The target is a DUF4262 domain-containing protein from Actinomycetes, a member of a family named as a domain of unknown function. Its binding site is assembled from helices, strands and loops, and it mixes nonpolar patches with charged side chains.

Target sequence: MCWQCDNPGKSVGDYLDYIAGEITKYGWIVQSVEEDAVRASWAYTVGLTRTGRPELVVTGLPGEVSAGLLNEFASHLGHSDDTPVPGERITFENGGPSIELVELAEPSVHLLMAVGLYGKKIRGLQLVYADDEGRMPWERAYNDGQGGQPVLGSRATAPRGDDP

The starting design is a 63-residue minibinder, with a long N-terminal loop followed by two helices.

Starting sequence: SLNFYDGFMGKPKSPEDLAFMLTHEYAARYRGSGDPRDLEEAKKYAKALDRLIEERERERRRR

Co-folded model of the target and the binder:
């Protein structure tokens, strides 16, 4: 559980090098950022950039739930050769929430581990999930008005407007 | 197979703490190497730190 405990004298930069090796072995990893009294949690993949795909992001979920969702979606993309598109809506066969994909506005801020490995040109797509009533976080009544899912970009809805 | 990693020191760290540690790490590497790529890495994380602090203040006001 504590990489530094097993690697005394190593730095966070050495940890990034270790993670790069793990990504080569397993395809990607999931990094979690825990919530605190002020800020909601988020989690993101690190490694999908190696194959020309955006990293995937969720916000507002516990780390284990986030990892499950991210791993499931990343695996699905790997099998289907689909290229995910900002604004796309996805519904899972087993009755999970509707998802809308949102391009991450600041991957260099929220995807620190991925930026460290792949540089400034990485992309991120947030999996924005609906609540139990089918509402999205940009709707006022989302989660009975309590929010809890920060959206880290602007929707790419429809041929639409300038929504950034 | 997929792995889930929960951190460098096995305890929660804020993203600001991570950005600060990475800034310091690459600044130190630059002092030893003179490699401009290390300086660019340090600058990238320092900018991320500033943005994360701004985001925290914005979220604090929404709360």
């Amino acid at each position: 559980m504590c990489w530094q405990c097993d690697n005394p004298g190593k730095s966070v930069g050495d940890y990034l090098d270790y993670i790069a090796g793990e990504i080569t072995k397993y395809g990607w990893i999931v990094q979690s950022v825990e919530e605190d009294a002020v800020r909601a949690s988020w989690a993101y993949t690190v490694g999908l950039t190696r194959t020309g795909r955006p990293e995937l992001v969720v916000t507002g979920l516990p780390g284990e739930v986030s990892a499950g969702l991210l791993n499931e979606f990343a695996s699905h993309l790997g099998h289907s050769d689909d290229t995910p598109v900002p604004g796309e809506r996805i519904t899972f066969e087993n009755g999970g929430p509707s998802i809308e994909l949102v391009e991450l506005a600041e991957p260099s801020v929220h995807l620190l581990m991925a930026v460290g490995l792949y540089g400034k040109k990485i992309r991120g797509l947030q999996l924005v999930y609906a609540d139990d009533e089918g509402r999205m976080p940009w709707e006022r009544a989302y989660n009975d008005g309590q929010g809890g899912q920060p959206v880290l970009g602007s929707r790419a809805t429809a041929p639409r407007g300038d929504d950034p | 197979s997929l792995n889930f990693y929960d951190g460098f020191m096995g305890k929660p760290k804020s993203p600001e703490d991570l950005a600060f540690m990475l800034t310091h790490e690459y600044a130190a590497r630059y002092r030893g190497s003179g490699d401009p790529r290390d300086l660019e890495e340090a600058k990238k994380y320092a900018k991320a730190l500033d943005r994360l602090i701004e985001e925290r203040e914005r979220e604090r006001r929404r709360r």

The binder's loop lies against the target's N-terminal region and the strand around Val30. Helix 1 meets target Val12, Val33, Trp42, Leu112 and Met113. Helix 2 follows the target helix bearing Val109 and Val115, and reaches a loop containing Asp36 and Arg39.

All structures and changes in binding described here are predictions, not measurements. Each trial makes one or two substitutions in the best design so far, called the reference, and is compared with it.

## Trial 1: P15W

Binder Pro15, in helix 1, rests against target Val33 and Trp42. Replacing it with tryptophan is predicted to be severely damaging. The variant cannot be placed reliably on the target, so its contacts are unknown. A likely reason is that a space suited to proline's compact ring cannot hold a bulky indole.

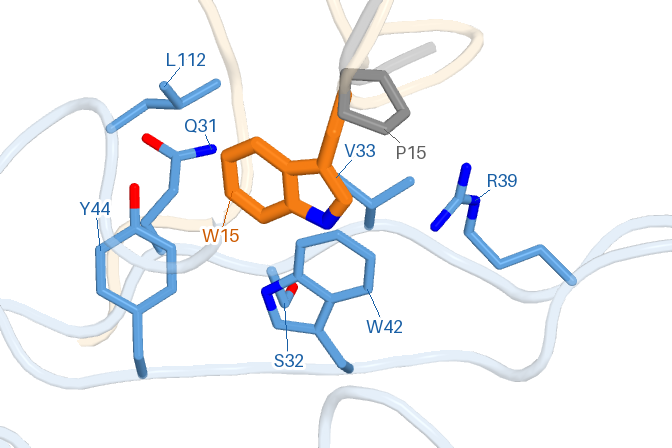
P15W is shown near target Val33, Arg39, Trp42 and Leu112, with the old side chain gray, the new one orange and target residues blue. The close-ups each come from a single predicted structure, whose polar contacts are dashed; some don't hold up in repeat predictions, and the text doesn't count them.

## Trial 2: S1F + L2M

At the binder's N-terminus, Ser1 has no lasting contact, while Leu2 grazes target Tyr26, Trp28 and Asn71. The pair of substitutions is predicted to be tolerated, and the reference stays. Neither Phe1 nor Met2 settles on the target, which suggests that nonpolar bulk adds little at this loose end.

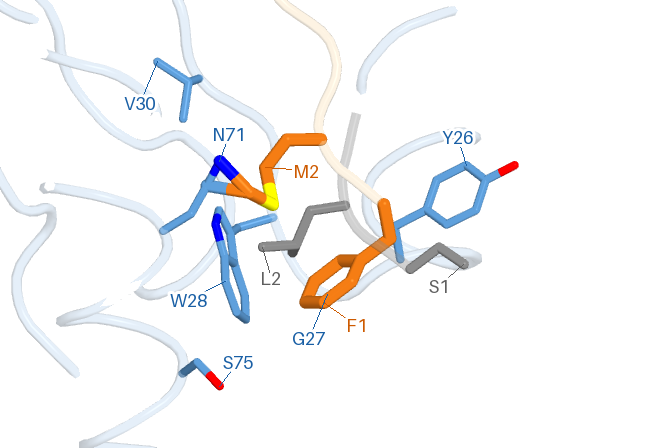
S1F + L2M is shown with target residues including Tyr26, Trp28 and Asn71.

## Trial 3: L52D

Binder Leu52, in helix 2, lies against target Val109, and its backbone forms a hydrogen bond with target Arg39. With aspartate here, predicted affinity is far lower, and no dependable bound arrangement emerges. The substitution probably removes nonpolar packing and also pushes a carboxylate against a greasy surface, where giving up its water is costly.

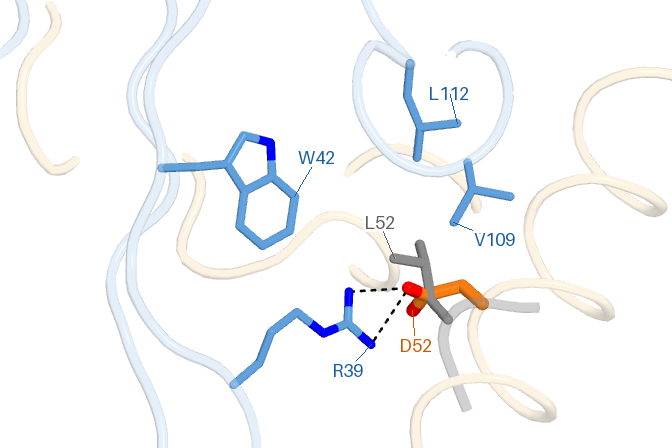
L52D is shown among target Arg39, Trp42, Val109 and Leu112.

## Trial 4: F8P

Phe8, in the binder's loop, touches target Trp3, Gln4, Ser11, Val12 and Tyr15, and shares a backbone hydrogen bond with Gln4. Proline leaves predicted affinity about the same and is not adopted.

Pro8 keeps only the Tyr15 contact, while binder Leu2 now settles against target Tyr26. The loop may compensate by rearranging. A residue with many modelled neighbours is not necessarily one the interface depends on.

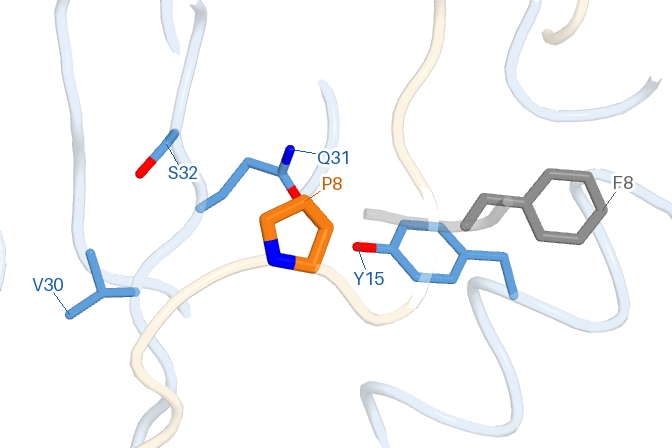
F8P is shown near target Tyr15, Val30, Gln31 and Ser32, with the old binder overlaid on the new pose.

## Trial 5: S1F

Binder Ser1, which has no stable partner on the target, now changes to phenylalanine alone. The modelled interaction is essentially unchanged, so the reference stands. Phe1 only brushes target Tyr26, apparently too lightly to matter.

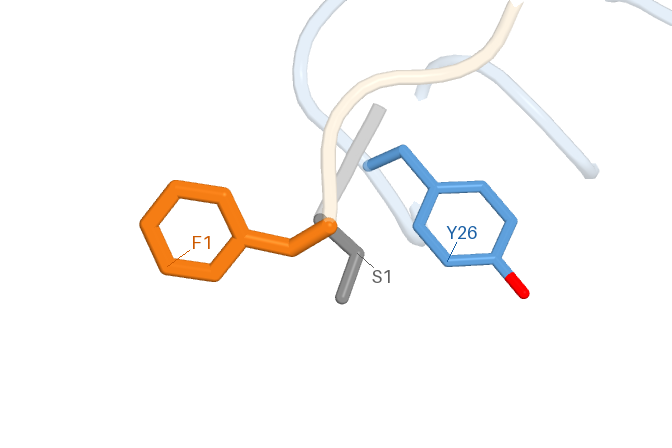
S1F is shown beside target Tyr26.

## Trial 6: M21F + K44I

Binder Met21, in helix 1, contacts target Val12, and binder Lys44, in helix 2, contacts target Val115. Together the substitutions are predicted to be strongly advantageous, and this variant becomes the reference.

Phe21 makes only glancing contact with Val12, while Ile44 lies against target Lys120. Removing a positive charge near that lysine could ease repulsion, and phenylalanine might improve the binder's own packing. Neither substitution is tested alone, however, and these modest contact changes do not explain so large a gain.

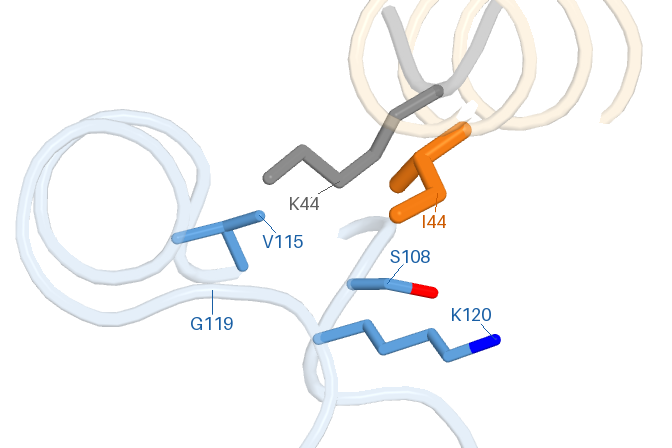
K44I is shown with target Ser108, Val115, Gly119 and Lys120.

## Trial 7: Y45P + R56L

Both positions are in helix 2. Binder Tyr45 rests on target Leu112 and Val115 and hydrogen-bonds to the backbone of Gly116. Binder Arg56 forms a salt bridge with target Asp36 and touches Val38 and the like-charged Arg39. By the model, the variant is much less likely to bind.

No trustworthy complex is obtained. Proline lacks tyrosine's aromatic ring and hydroxyl and tends to disrupt a helix, while leucine cannot form a salt bridge. Either substitution, or both, could be responsible.

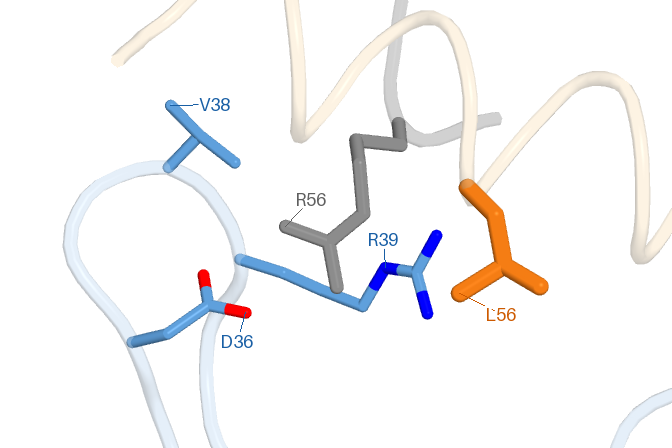
R56L is shown near target Asp36, Val38 and Arg39, with the variant overlaid on the earlier design's pose.

## Trial 8: E41I

Binder Glu41, in helix 2, lightly touches target Val115, Gly116 and Gly119. With isoleucine, predicted affinity increases, and the substitution joins M21F + K44I in the new reference.

Ile41 touches the same residues just as lightly. The new packing appears in helix 1, where binder Ala19 meets target Leu112, binder Leu22 meets target Leu16, and binder Tyr26 meets target Gly116. Removing a charge beside this uncharged patch may let the helices seat more closely, so a substitution can act beyond its own neighbours.

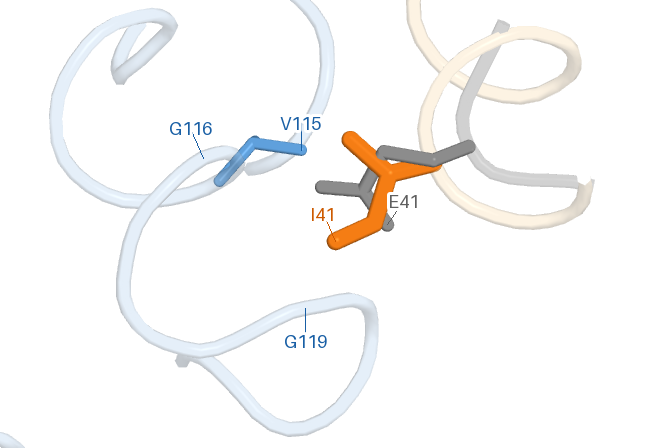
E41I is shown beside target Val115, Gly116 and Gly119.

## Trial 9: E55H + R63A

Binder Glu55, in helix 2, makes a salt bridge with target Arg39 and a hydrogen bond with His110. The binder's terminal Arg63 touches target Val38 and hydrogen-bonds to the backbone of Ala37. Predicted affinity holds roughly level, and the reference is retained.

His55 hydrogen-bonds to target Glu106 instead, and Ala63 has no steady partner. Binder Leu2 and Arg56 gain packing against target Tyr26 and Val38, respectively. These gains may offset the losses, or the original polar contacts may be worth little.

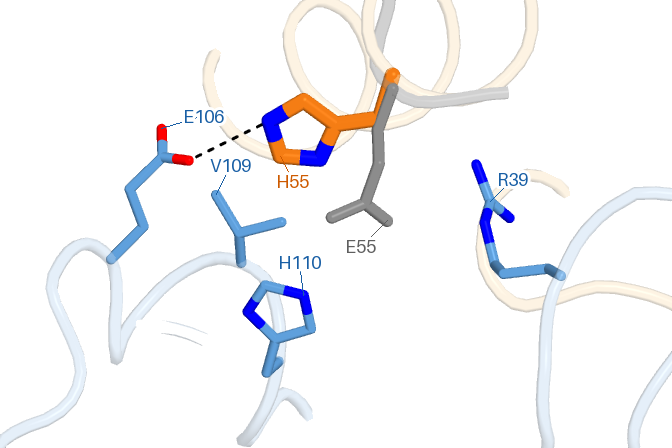
E55H is shown with target Arg39, Glu106, Val109 and His110.

## Trial 10: F8I + I44K

In the current reference, binder Phe8 only skims target Trp3, Gln4 and Gln31, while binder Ile44 contacts target Val115 and Lys120. The substitutions are predicted to be tolerated but are not carried forward.

Ile8 has no persistent contact. Lys44 reaches both of isoleucine's partners, although binder Glu40 loses its packing and salt bridge with Lys120. Since lysine returns without an evident cost in this setting, it would be unsafe to credit Ile44 alone for the gain in trial 6.

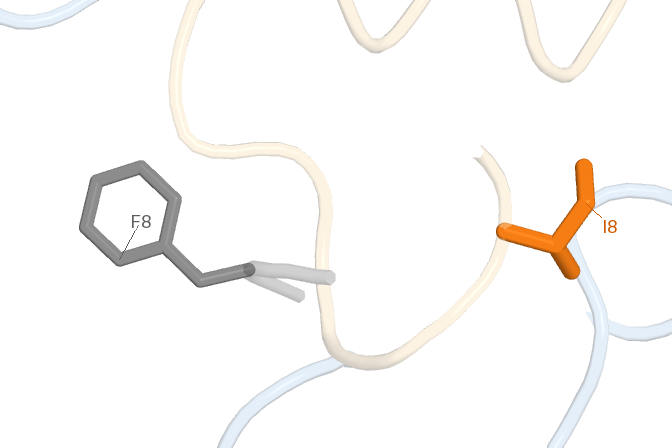
F8I is shown with the old binder overlaid on the new pose and no target residue near enough to draw.

## Trial 11: R62E

Binder Arg62, at the end of helix 2, makes no sustained contact with the target. After the charge reversal, the design is about as likely to bind, by the model, and the reference stays. Glu62 is equally unengaged, which probably explains the indifference to charge.

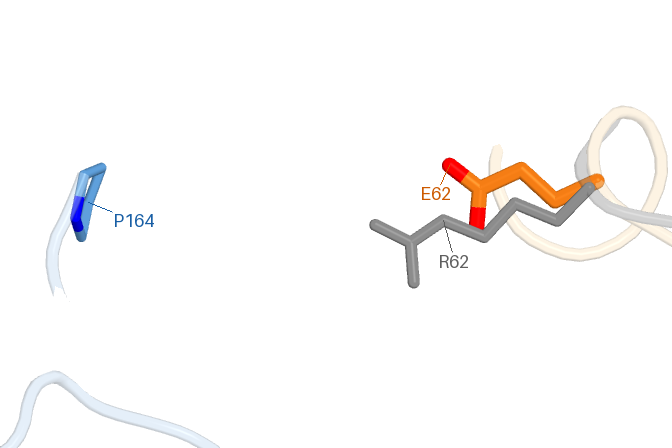
R62E is shown with target Pro164.

## Trial 12: Y26N + E55D

Binder Tyr26 lies against target Leu16 and Gly116 and hydrogen-bonds to the Gly116 backbone. Binder Glu55 pairs with target Arg39 and His110. With both replaced, the modelled interaction gets weaker.

Asn26 has no stable contact, and Asp55 scarcely reaches Arg39. Along helix 1, binder Ala19, Leu22 and Glu25 lose their packing against target Leu112, Leu16 and Gly13, respectively. This pattern, with the earlier tolerance of histidine at position 55, points toward the lost aromatic ring, although the paired substitutions leave that unproven.

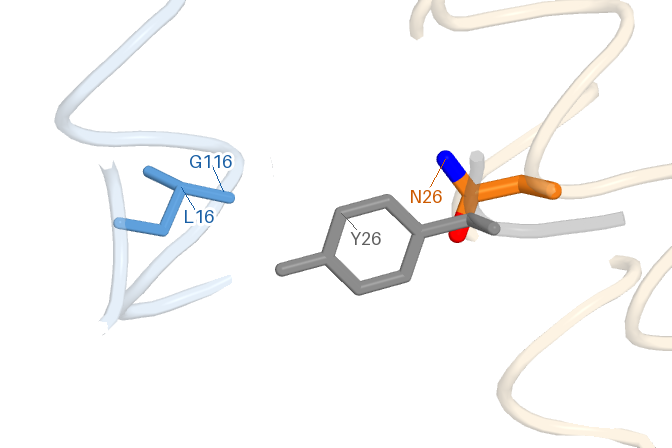
Y26N is shown beside target Leu16 and Gly116.

## Trial 13: Y5F + K11Y

In the binder's loop, Tyr5 touches target Tyr18 and Ile29 and hydrogen-bonds to Tyr18, while Lys11 grazes target Gln4. Predicted affinity is about the same, and neither substitution is kept.

The binder shifts on the target. Phe5 retains Ile29 and makes a backbone hydrogen bond to target Asn71, Tyr11 meets target Gln4 and Tyr15, and the backbone of binder Met9 bonds to target Gln31. The loop seems to exchange one set of contacts for another of similar value.

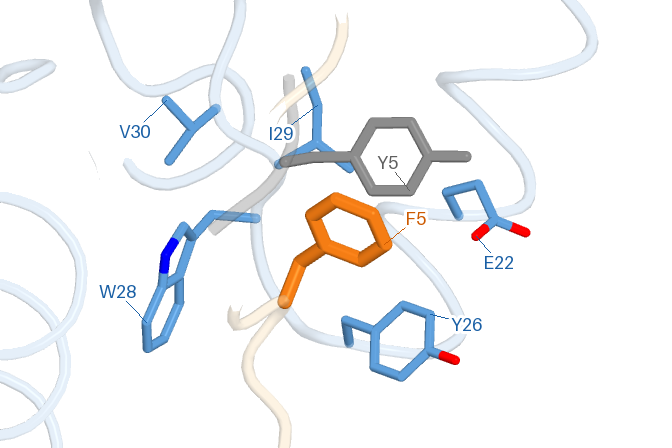
Y5F is shown near target Tyr26, Trp28 and Ile29, with the old binder overlaid on the new pose.

## Trial 14: M9Q + L52I

Binder Met9, in the loop, contacts target Gln4. Binder Leu52 rests on target Val109 and bonds through its backbone to Arg39. This pair is predicted to be tolerated, without displacing the reference.

Gln9 loses steady contact, and Ile52 lies against target Leu112 instead. Binder Arg56 gains packing with target Val38, while binder Pro15 loses target Val33 and binder Glu55 loses its salt bridge. Set beside L52D, the result suggests that nonpolar character matters more at position 52 than exact shape.

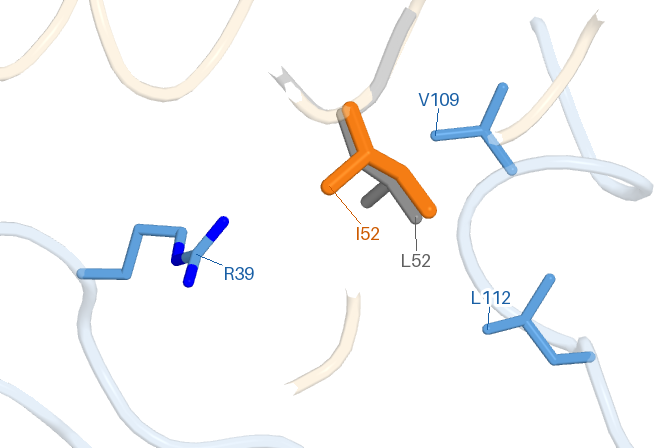
L52I is shown among target Arg39, Val109 and Leu112.

## Trial 15: E59D

Binder Glu59, late in helix 2, just reaches target Val38. Shortening it to aspartate leaves the modelled interaction about as strong, and the reference is unchanged. Asp59 brushes Val38 and Arg39, so keeping the same charge at the rim presumably disturbs little.

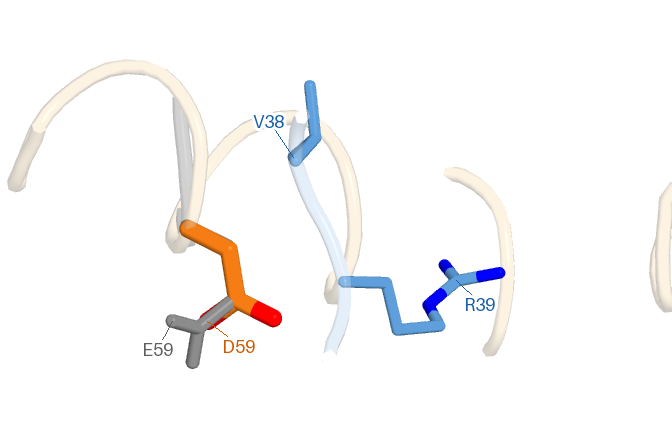
E59D is shown beside target Val38 and Arg39.

## Trial 16: A28S + E55I

Binder Ala28, in helix 1, has no regular target partner, whereas binder Glu55 has its polar links to target Arg39 and His110. Predicted affinity shows no clear change, and the reference remains.

Ser28 stays out of contact, and Ile55 only skims target Val109. Both polar links disappear without an evident penalty, perhaps because water competes well for such interactions at an interface's edge.

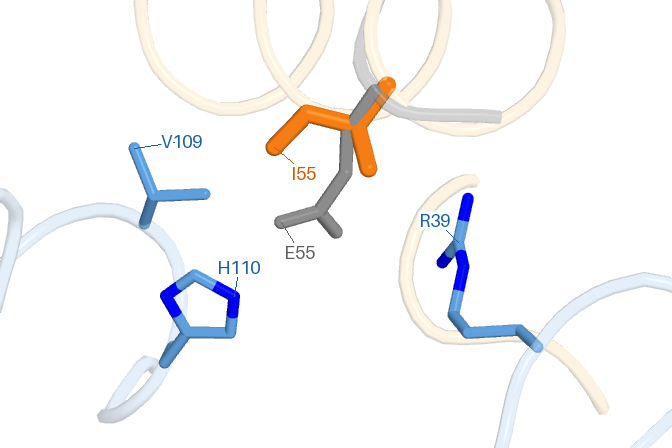
E55I is shown with target Arg39, Val109 and His110.

## Trial 17: L18E + Y26F

In helix 1, binder Leu18 contacts target Leu112 and Met113, while binder Tyr26 contacts target Leu16 and Gly116 and hydrogen-bonds to the latter's backbone. The combination is predicted to be tolerated and is not adopted.

Phe26 preserves the packing without the hydrogen bond, suggesting that the ring matters more than the hydroxyl. Glu18 still touches Met113, possibly through its methylene groups. Elsewhere, binder Asn3 and Phe8 gain backbone hydrogen bonds with target Val30 and Gln4, and binder Leu22 reaches Met113, while binder Ile44 loses target Val115. The gains could be masking a cost.

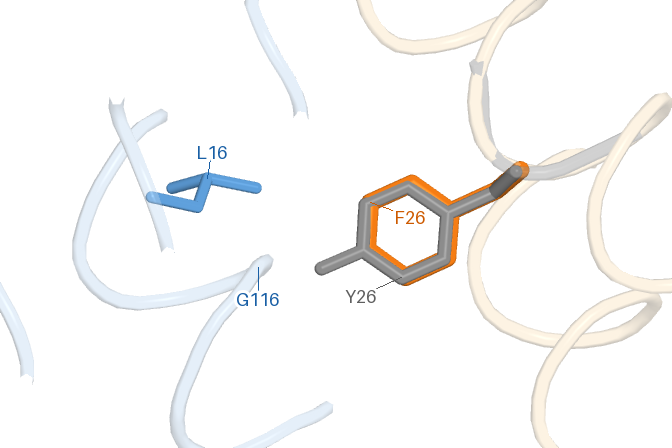
Y26F is shown beside target Leu16 and Gly116.

## Trial 18: Y5K + K11M

Binder Tyr5 sits against target Tyr18 and Ile29, with a hydrogen bond to Tyr18, and binder Lys11 lightly touches target Gln4. By the model, the variant is neither more nor less likely to bind, so the reference stands.

Lys5 merely grazes target Met1, while binder Met11 and Met9 both settle against target Tyr15. Again the loop appears to make up for a loss with packing elsewhere.

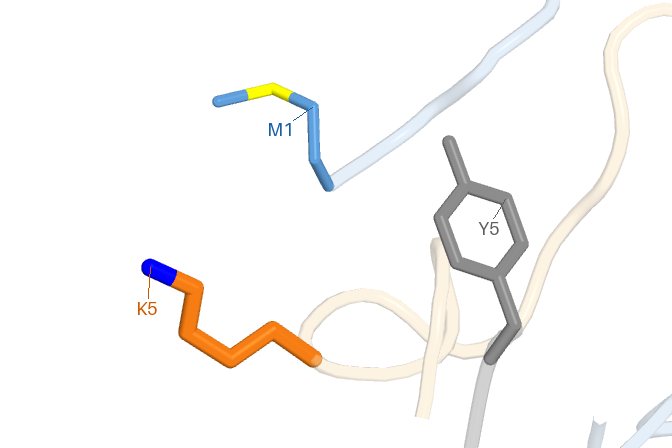
Y5K is shown near target Met1, with the old binder overlaid on the new pose.

## The resulting design

The best design overall is the reference from trial 8, carrying M21F + E41I + K44I. Its predicted affinity is far higher than the starting design's, and its interface is modelled with confidence.

Final sequence: SLNFYDGFMGKPKSPEDLAFFLTHEYAARYRGSGDPRDLEIAKIYAKALDRLIEERERERRRR

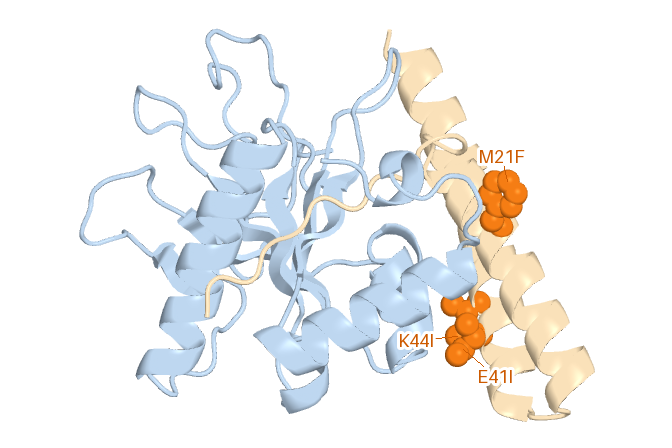
The whole final complex is shown with the target pale blue, the binder pale orange and the side chains changed by M21F + E41I + K44I as orange spheres.

## What this target wants from a binder

The predictions favor two helices seated on the target's nonpolar surfaces. In helix 1, compact Pro15 fits against target Val33 and Trp42, while binder Ala19 and Leu22 cover target Leu112, Val12 and Leu16. An aromatic ring at binder position 26, tyrosine or phenylalanine, appears to suit target Leu16 and Gly116.

In helix 2, the predictions favor isoleucine over glutamate at position 41, and an aliphatic side chain at 52, near target Val109 and Leu112. Binder Tyr45 spans target Leu112, Val115 and Gly116, though its contribution is never isolated. Binder Phe21 and Ile44 are favored as a pair, with their separate shares unresolved.

The N-terminal loop and binder positions 55, 59, 62 and 63 accept the substitutions tried with little predicted effect, except that E55D appears only in a damaging pair. The predictions argue against tryptophan's bulk at 15, aspartate's charge at 52, and the combinations Y45P + R56L and Y26N + E55D. Above all, they favor keeping the helices intact and their nonpolar packing against the target undisturbed.